Scientist: The target is a DUF1573 domain-containing protein from Flavobacteriaceae, possibly just one domain of it: MKRLFYILLLLSIVGCSVRKHQLNTNDLSNSSIYDFGITKKAESLRATFVLKNTFDNPINLYKVATSCKCVKAELNKTKLKPDESTKVNVTFNTEGLKGLQKKVITIETDNPHNKYLQFYIKTEIID

The starting binder is a nanobody, numbered sequentially rather than by an antibody scheme: QVQLVESGGGLVQPGRSLRLSCAASGYPFRFLYMAWYRQAPGKQRELVASIDADGNTDYADSVKGRFTISRDNGKNTVYLQMNSLKPEDTAVYYCNVGGLDYWGQGTQVTVSS

Folding the sequences together gives this model.
Amino acid sequence: MKRLFYILLLLSIVGCSVRKHQLNTNDLSNSSIYDFGITKKAESLRATFVLKNTFDNPINLYKVATSCKCVKAELNKTKLKPDESTKVNVTFNTEGLKGLQKKVITIETDNPHNKYLQFYIKTEIID
Amino acid sequence: QVQLVESGGGLVQPGRSLRLSCAASGYPFRFLYMAWYRQAPGKQRELVASIDADGNTDYADSVKGRFTISRDNGKNTVYLQMNSLKPEDTAVYYCNVGGLDYWGQGTQVTVSS
Repeated sequence: MKRLFYILLLLSIVGCSVRKHQLNTNDLSNSSIYDFGITKKAESLRATFVLKNTFDNPINLYKVATSCKCVKAELNKTKLKPDESTKVNVTFNTEGLKGLQKKVITIETDNPHNKYLQFYIKTEIID
Repeated sequence: QVQLVESGGGLVQPGRSLRLSCAASGYPFRFLYMAWYRQAPGKQRELVASIDADGNTDYADSVKGRFTISRDNGKNTVYLQMNSLKPEDTAVYYCNVGGLDYWGQGTQVTVSS
């Protein structure tokens, strides 16, 4: 009874969260990786992340920088109260790239203990 | 706060060389791509060269074979070696961090007889 109810609940959550990837500010580290999987050459890969402020205090998000000009990342909101979220829209252009690609996105904040929040995207490009 | 300090510009004769430096602070430099832009009077700012965090480089067609971008992550510094300078290279040169709207004051390069 409880396991079947839990499975139905999980299926509805998965259906609602298609195309969404959750990032919590407390959990961001060098190990936060989103994998596009195996992709073909010269694609424009896109993902939208939901960045939730899970700190106890409000946070300002200043700038979003990338490790490669092949990646663009944009925030739709830059001031977050506790538990508020913003979208992080990421485009990864793989033109001219091949093999395993791993890129880092860095978000500058005003939090003195978490000045830079980072997460990774990766793909393996085949012909 | 990111701070960018360009240096190494000057007045030189055509065919000579200059080396520009950009010291970056206030950001984790080794995770960022870096770029040099230039802006001639009355023109839009244009990309000259870029170097990503992995060391891969890209150049505008007008400078390929003459200019070389490099980085030193230990010094948080990006360089632009400019050889065989031409009058059309006259501009204010700016470095840029990761495509951010952080710009230094720039350094003037003037190539004239």

Where does it sit?

Colleague: On target strands carrying Lys63 to Thr66, Lys103, Val104, Thr106, Glu108, Tyr116 and Gln118, and on the loop of Ser67, Cys68 and Lys69. All structures and binding effects here are model predictions, and experiments might disagree.

Scientist: Each step alters the parent, the best binder so far. First is p.Tyr27Leu/p.Ser50Arg/p.Tyr102Phe. In CDR1, Tyr27 lies against target Ala65, Thr106, Glu108 and Tyr116. In CDR2, Ser50 grazes target Lys69. In CDR3, Tyr102 touches target Lys63 and hydrogen-bonds to Glu108.

Colleague: It underperforms in silico. Leu27 keeps only Tyr116, Arg50 brings positive charge beside Lys69, and Phe102, lacking the hydroxyl, has no lasting contact. Any of these could contribute.

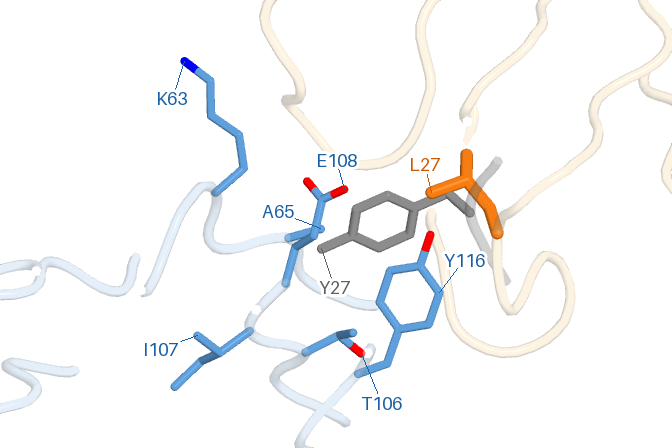
Binder p.Tyr27Leu near target Ala65, Thr106, Glu108 and Tyr116, with the old side chain gray, the new one orange and target residues blue. Dashes in these pictures mark polar contacts in a single prediction; the text counts only contacts that most of the models share.

Scientist: What about p.Pro28Ile/p.Arg30Thr/p.Leu32Phe in CDR1? Pro28 rests on target Tyr116, Arg30 has no stable partner, and Leu32 brushes target Ala65, Thr66 and Ser67.

Colleague: That is a poorer predicted binder. Phe32 meets Ala65 and Thr106, but Ile28 and Thr30 hold nothing. Binder Gly26 loses its backbone hydrogen bond to Tyr116, and binder Tyr27 leaves Thr106 and Glu108, suggesting a displaced loop.

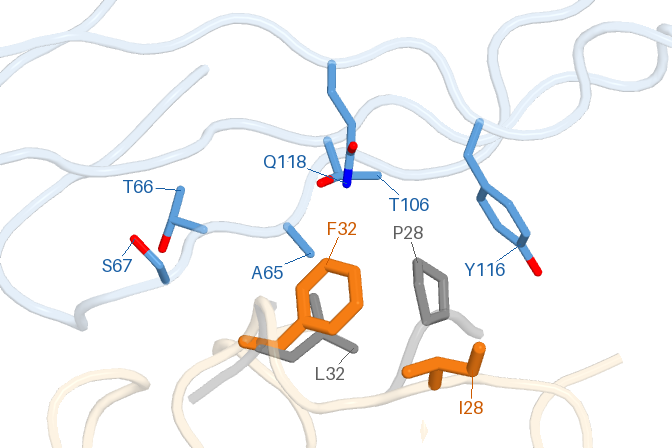
Binder p.Leu32Phe/p.Pro28Ile near target Ala65, Thr106 and Tyr116.

Scientist: And p.Tyr33Arg? This CDR1 tyrosine shares a backbone hydrogen bond with target Thr66 and covers Ser67, Cys68 and Lys69.

Colleague: It is expected to hurt. Arg33 retains Cys68 and Lys69 but loses Thr66 and Ser67, while binder Tyr27 slips off target Glu108. In this parent, arginine seems to disturb the backbone pairing.

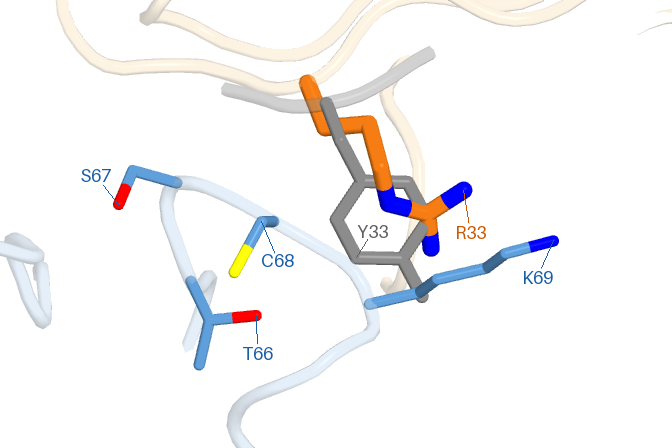
Binder p.Tyr33Arg beside target Thr66 to Lys69.

Scientist: Next is p.Phe31Ile/p.Leu100Phe/p.Tyr102Asp. CDR1's Phe31 sits on target Val104 and Gln118, CDR3's Leu100 on target Lys63 and Ala65, and Tyr102 bonds to target Glu108.

Colleague: It underperforms badly in silico, with no reliable placement. Losing the ring at 31 or putting an acid near Glu108 might be responsible, but the three effects can't be separated.

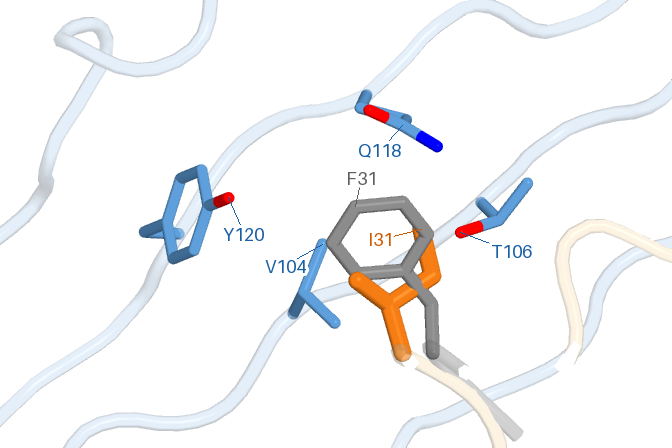
Binder p.Phe31Ile near target Val104, Thr106, Gln118 and Tyr120.

Scientist: Then p.Asp58Tyr/p.Leu100Gln/p.Tyr102Arg? Asp58, in CDR2, forms a salt bridge with target Lys69, and the other two still have their original contacts.

Colleague: This outperforms the parent in silico and replaces it. Arg102 forms a salt bridge with target Glu108, Gln100 keeps only Ala65, and Tyr58 has no persistent contact. The new charge pair may outweigh the lost one, though no substitution is isolated.

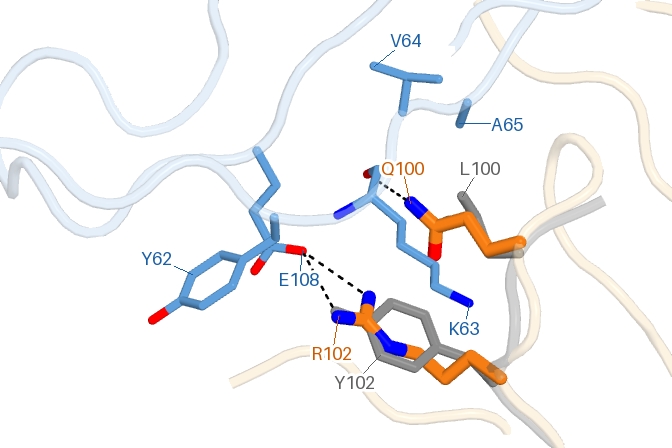
Binder p.Leu100Gln/p.Tyr102Arg near target Lys63, Ala65 and Glu108.

Scientist: From there, take p.Tyr27Pro/p.Ala53Val/p.Asp54Leu. Tyr27 now only skims target Tyr116. In CDR2, Ala53 nestles against target Ser67 with a backbone hydrogen bond, and Asp54 pairs with target Lys103.

Colleague: That is expected to reduce affinity sharply, and its position is uncertain. Leucine cannot keep the salt bridge, valine may crowd Ser67, and proline may bend CDR1.

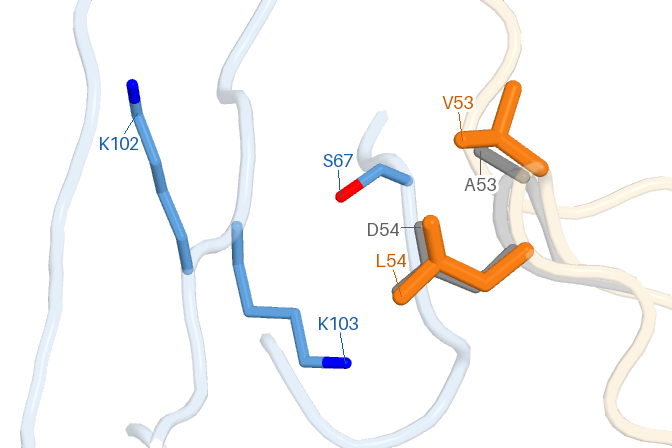
Binder p.Asp54Leu/p.Ala53Val near target Ser67 and Lys103, overlaid on the parent's pose.

Scientist: How about p.Gly98Gln? This CDR3 glycine hydrogen-bonds to target Thr66, backbone to backbone.

Colleague: It is a far poorer predicted binder, without a trustworthy pose. A side chain probably obstructs that close approach, and nothing here compensates.

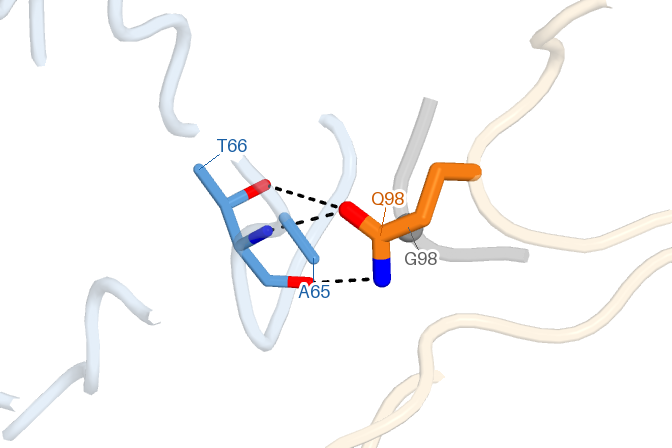
Binder p.Gly98Gln beside target Ala65 and Thr66.

Scientist: Consider p.Leu32Trp/p.Arg102Thr. Leu32 now leans on target Ala65, and Arg102 pairs with target Glu108.

Colleague: The pair is expected to hurt considerably. Trp32 still reaches only Ala65, Thr102 trades the salt bridge for a hydrogen bond to target Lys63, and binder Gly98 loses its bond to Thr66. Added bulk and lost charge could both matter.

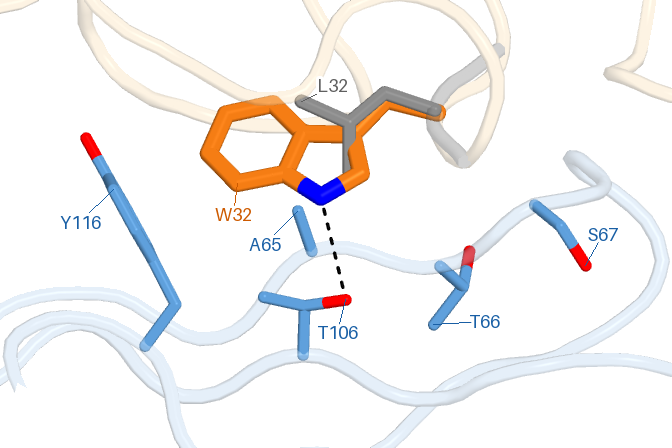
Binder p.Leu32Trp near target Ala65, Thr66 and Thr106.

Scientist: What does p.Gln100Glu do? Gln100 touches just target Ala65.

Colleague: It underperforms in silico, although Glu100 touches target Lys63 as well as Ala65. The contacts don't explain that. Perhaps the charge is costly to bury, with no salt bridge forming.

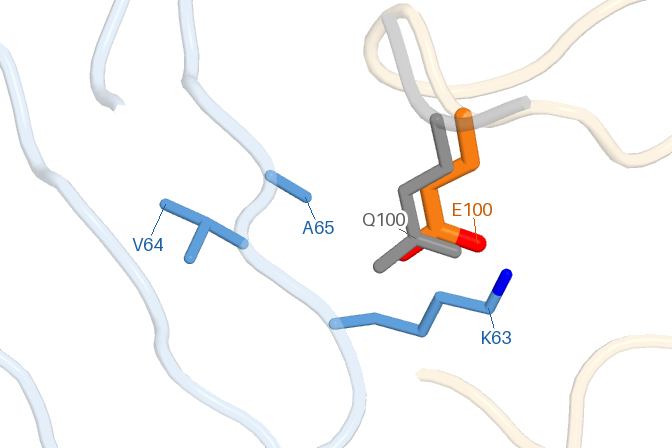
Binder p.Gln100Glu beside target Lys63, Val64 and Ala65.

Scientist: And p.Leu32Gln, at the leucine resting on target Ala65?

Colleague: Affinity is expected to drop. Gln32 gains a hydrogen bond to target Thr106, but binder Gly98 again lets go of Thr66. Leucine's size and nonpolar surface may help seat the neighboring backbone.

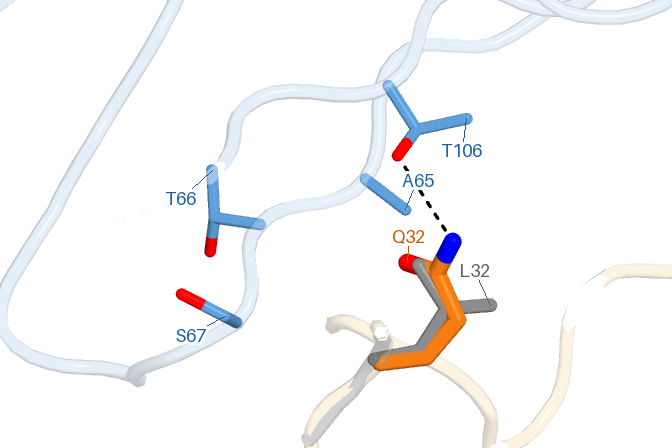
Binder p.Leu32Gln near target Ala65, Thr66 and Thr106.

Scientist: Now p.Tyr33Phe. Tyr33 still bonds to target Thr66 and lies along Ser67 to Lys69.

Colleague: It comes out a poorer predicted binder. Phe33 keeps all those contacts, so they offer no explanation. A polar tip may simply suit this spot.

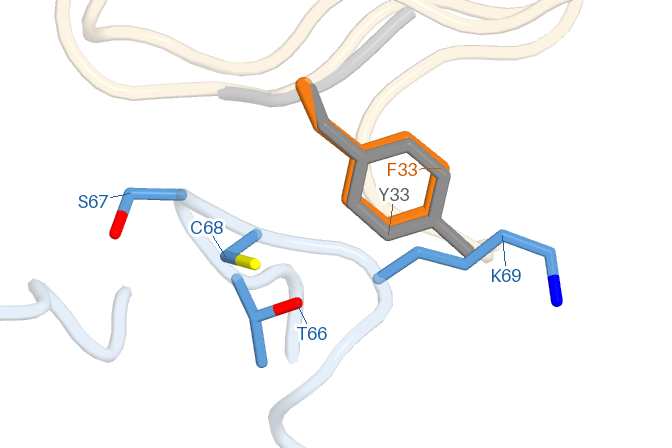
Binder p.Tyr33Phe beside target Thr66 to Lys69.

Scientist: What of p.Pro28Val/p.Tyr33Phe/p.Arg102Phe? The old residues meet target Tyr116, the Thr66 to Lys69 stretch and Glu108, respectively.

Colleague: It heavily underperforms in silico, and no dependable pose emerges. Phe33 is already unfavorable alone, and losing proline's rigidity and arginine's charge plausibly compounds that.

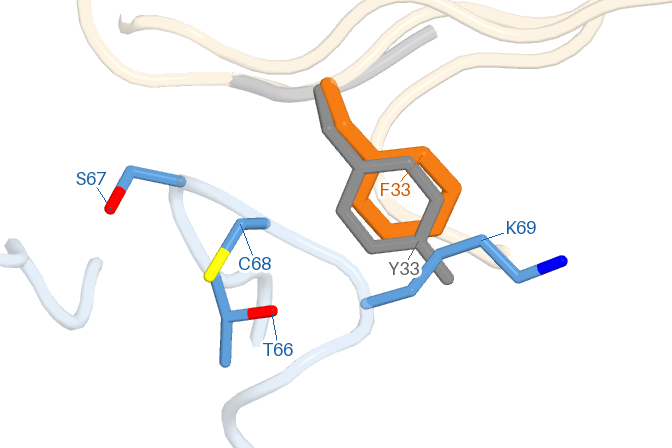
Binder p.Tyr33Phe, part of this triple substitution, near target Thr66 to Lys69.

Scientist: Take p.Pro28Trp/p.Arg102Val, again replacing the partners of target Tyr116 and Glu108.

Colleague: A large loss of affinity is expected. Trp28 spreads over target Ala65, Thr106 and Tyr116, but binder Gly26 loses its bond to Tyr116, and Val102 only grazes target Lys63. The extra packing apparently cannot repay those losses.

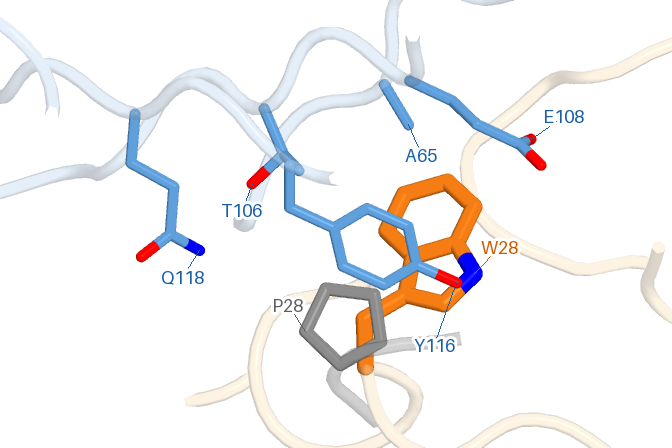
Binder p.Pro28Trp near target Ala65, Thr106 and Tyr116.

Scientist: And p.Phe31Met/p.Tyr33Thr/p.Gln100Glu? Phe31 covers target Val104 and Gln118, Tyr33 lines Thr66 to Lys69, and Gln100 touches Ala65.

Colleague: That is a much poorer predicted binder, with no convincing placement. Glu100 is unfavorable by itself, and removing two rings probably weakens the packing too.

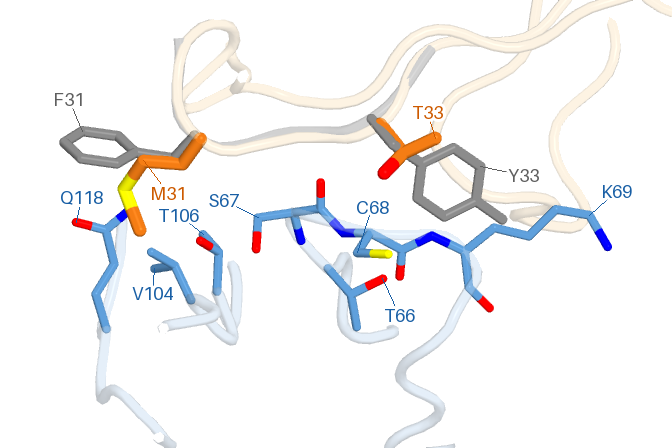
Binder p.Phe31Met/p.Tyr33Thr near target Thr66 to Lys69, Val104 and Gln118, overlaid on the parent's pose.

Scientist: Next comes p.Gly98Gln/p.Gln100Phe. Gly98 has its backbone bond to target Thr66, and Gln100 its contact with Ala65.

Colleague: Together they are expected to help, and this becomes the parent. Phe100 spans target Lys63, Val64, Ala65, Thr106, Glu108 and Tyr116, while Gln98 merely brushes Ala65. Binder Gly26 loses its bond to Tyr116, and binder Tyr33 loses Thr66 and Ser67. Since Gln98 alone fares so badly, the ring's broad packing likely pays for these losses. Phe100 also appears in the unfavorable combination with Ile31 and Asp102, so it is no guarantee.

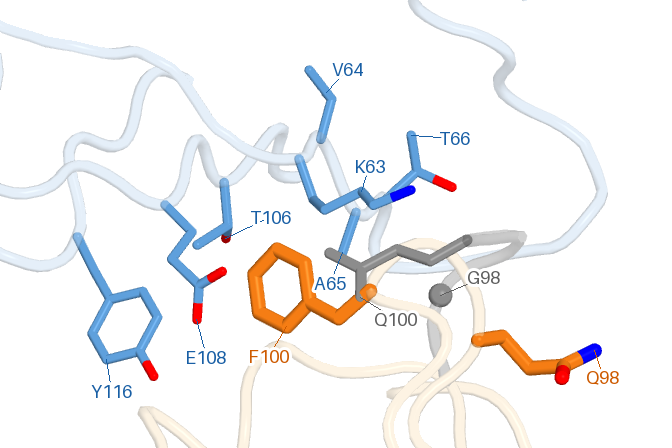
Binder p.Gln100Phe/p.Gly98Gln near target Lys63 to Thr66, Thr106, Glu108 and Tyr116.

Scientist: What about p.Tyr33Arg on this parent, where Tyr33 touches only target Cys68 and Lys69?

Colleague: Here it is expected to enhance affinity, and it is carried forward. Arg33 hydrogen-bonds to the backbone of target Thr66 and lies along Ser67, Cys68 and Lys69. Earlier, this substitution cost a bond to Thr66. With that bond already gone, the long side chain seems free to supply a replacement.

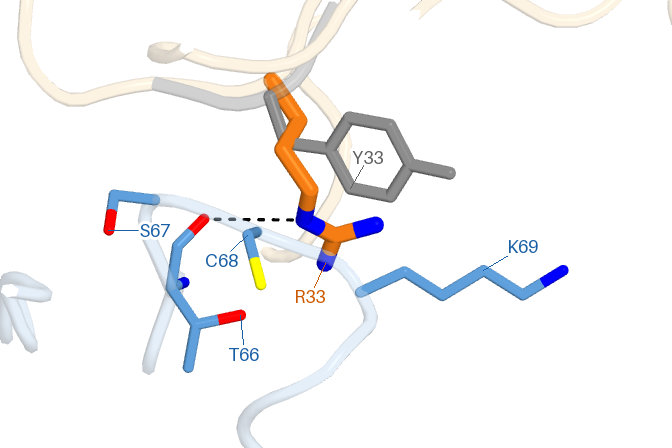
Binder p.Tyr33Arg near target Thr66, Ser67, Cys68 and Lys69.

Scientist: Then p.Phe31Ile/p.Gly99Ser? Phe31 remains on target Val104 and Gln118, and CDR3's Gly99 lightly touches target Lys63 to Ala65.

Colleague: It underperforms by a wide margin in silico. Ile31 keeps both partners and adds target Thr106, and Ser99 rests on Ala65, so the contacts don't account for it. The flat ring or glycine's flexibility may matter.

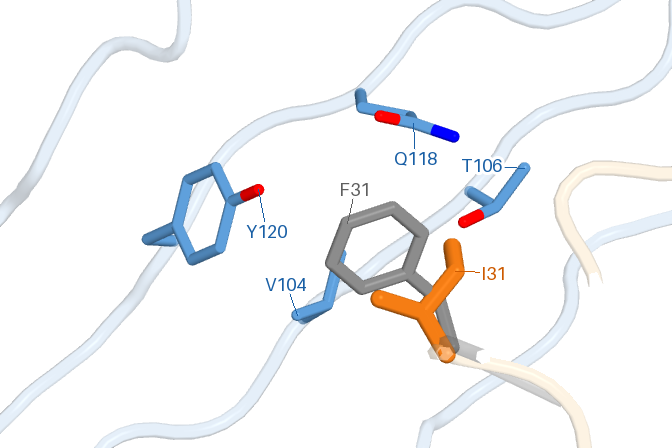
Binder p.Phe31Ile near target Val104, Thr106, Gln118 and Tyr120.

Scientist: And p.Pro28Val/p.Phe31Asn/p.Leu32Phe? Pro28 meets target Tyr116, Phe31 meets Val104 and Gln118, and Leu32 now just skims Ala65 and Thr106.

Colleague: It is expected to hurt greatly, and the pose is unresolved. Polar asparagine is probably a poor partner for Val104, and the other substitutions may reshape CDR1.

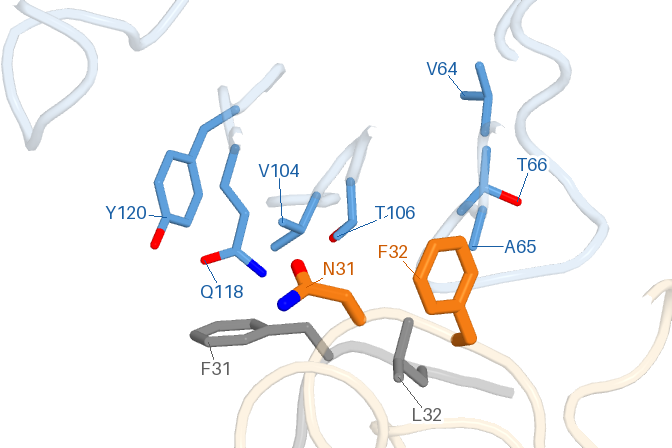
Binder p.Phe31Asn/p.Leu32Phe near target Ala65, Val104, Thr106 and Gln118, overlaid on the parent's pose.

Scientist: Which design is best overall?

Colleague: The one carrying p.Tyr33Arg/p.Asp58Tyr/p.Gly98Gln/p.Leu100Phe/p.Tyr102Arg. It is a far better predicted binder than the start, with a confidently modelled interface: QVQLVESGGGLVQPGRSLRLSCAASGYPFRFLRMAWYRQAPGKQRELVASIDADGNTYYADSVKGRFTISRDNGKNTVYLQMNSLKPEDTAVYYCNVQGFDRWGQGTQVTVSS

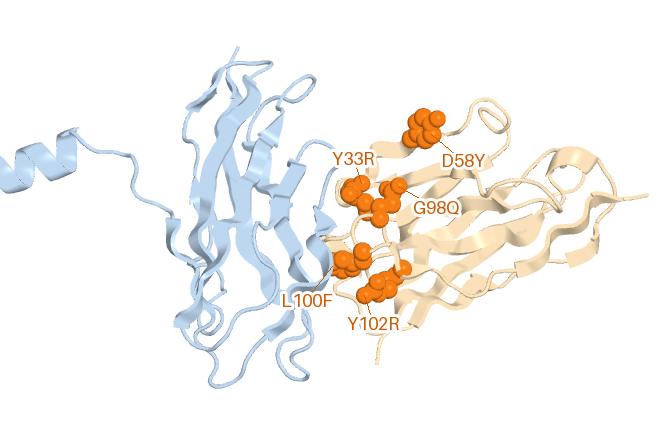
The final complex, with the target pale blue, the binder pale orange and side chains that differ from the start as orange spheres.

Scientist: So what does this target want from a binder?

Colleague: The predictions favor an aromatic ring at binder position 100, across the target patch around Ala65, Thr106 and Tyr116, and arginine at 102, opposite target Glu108. Once CDR3 carries Gln98 and Phe100, they also favor arginine at 33, reaching the backbone of target Thr66.

The best design keeps Pro28 on target Tyr116, Phe31 on target Val104 and Gln118, Asp52 against target Cys68, little Ala53 against target Ser67, and Asp54 paired with target Lys103. Support for these is less direct, because none is changed alone.

The predictions argue against glutamate at binder position 100, phenylalanine at 33, a polar or bulkier residue for Leu32, and glutamine at 98 without the ring at 100. Combinations that remove Pro28, Phe31 or Arg102 also fare poorly. Extra contacts alone do not ensure a predicted gain, and a substitution's value can reverse when its neighbors change.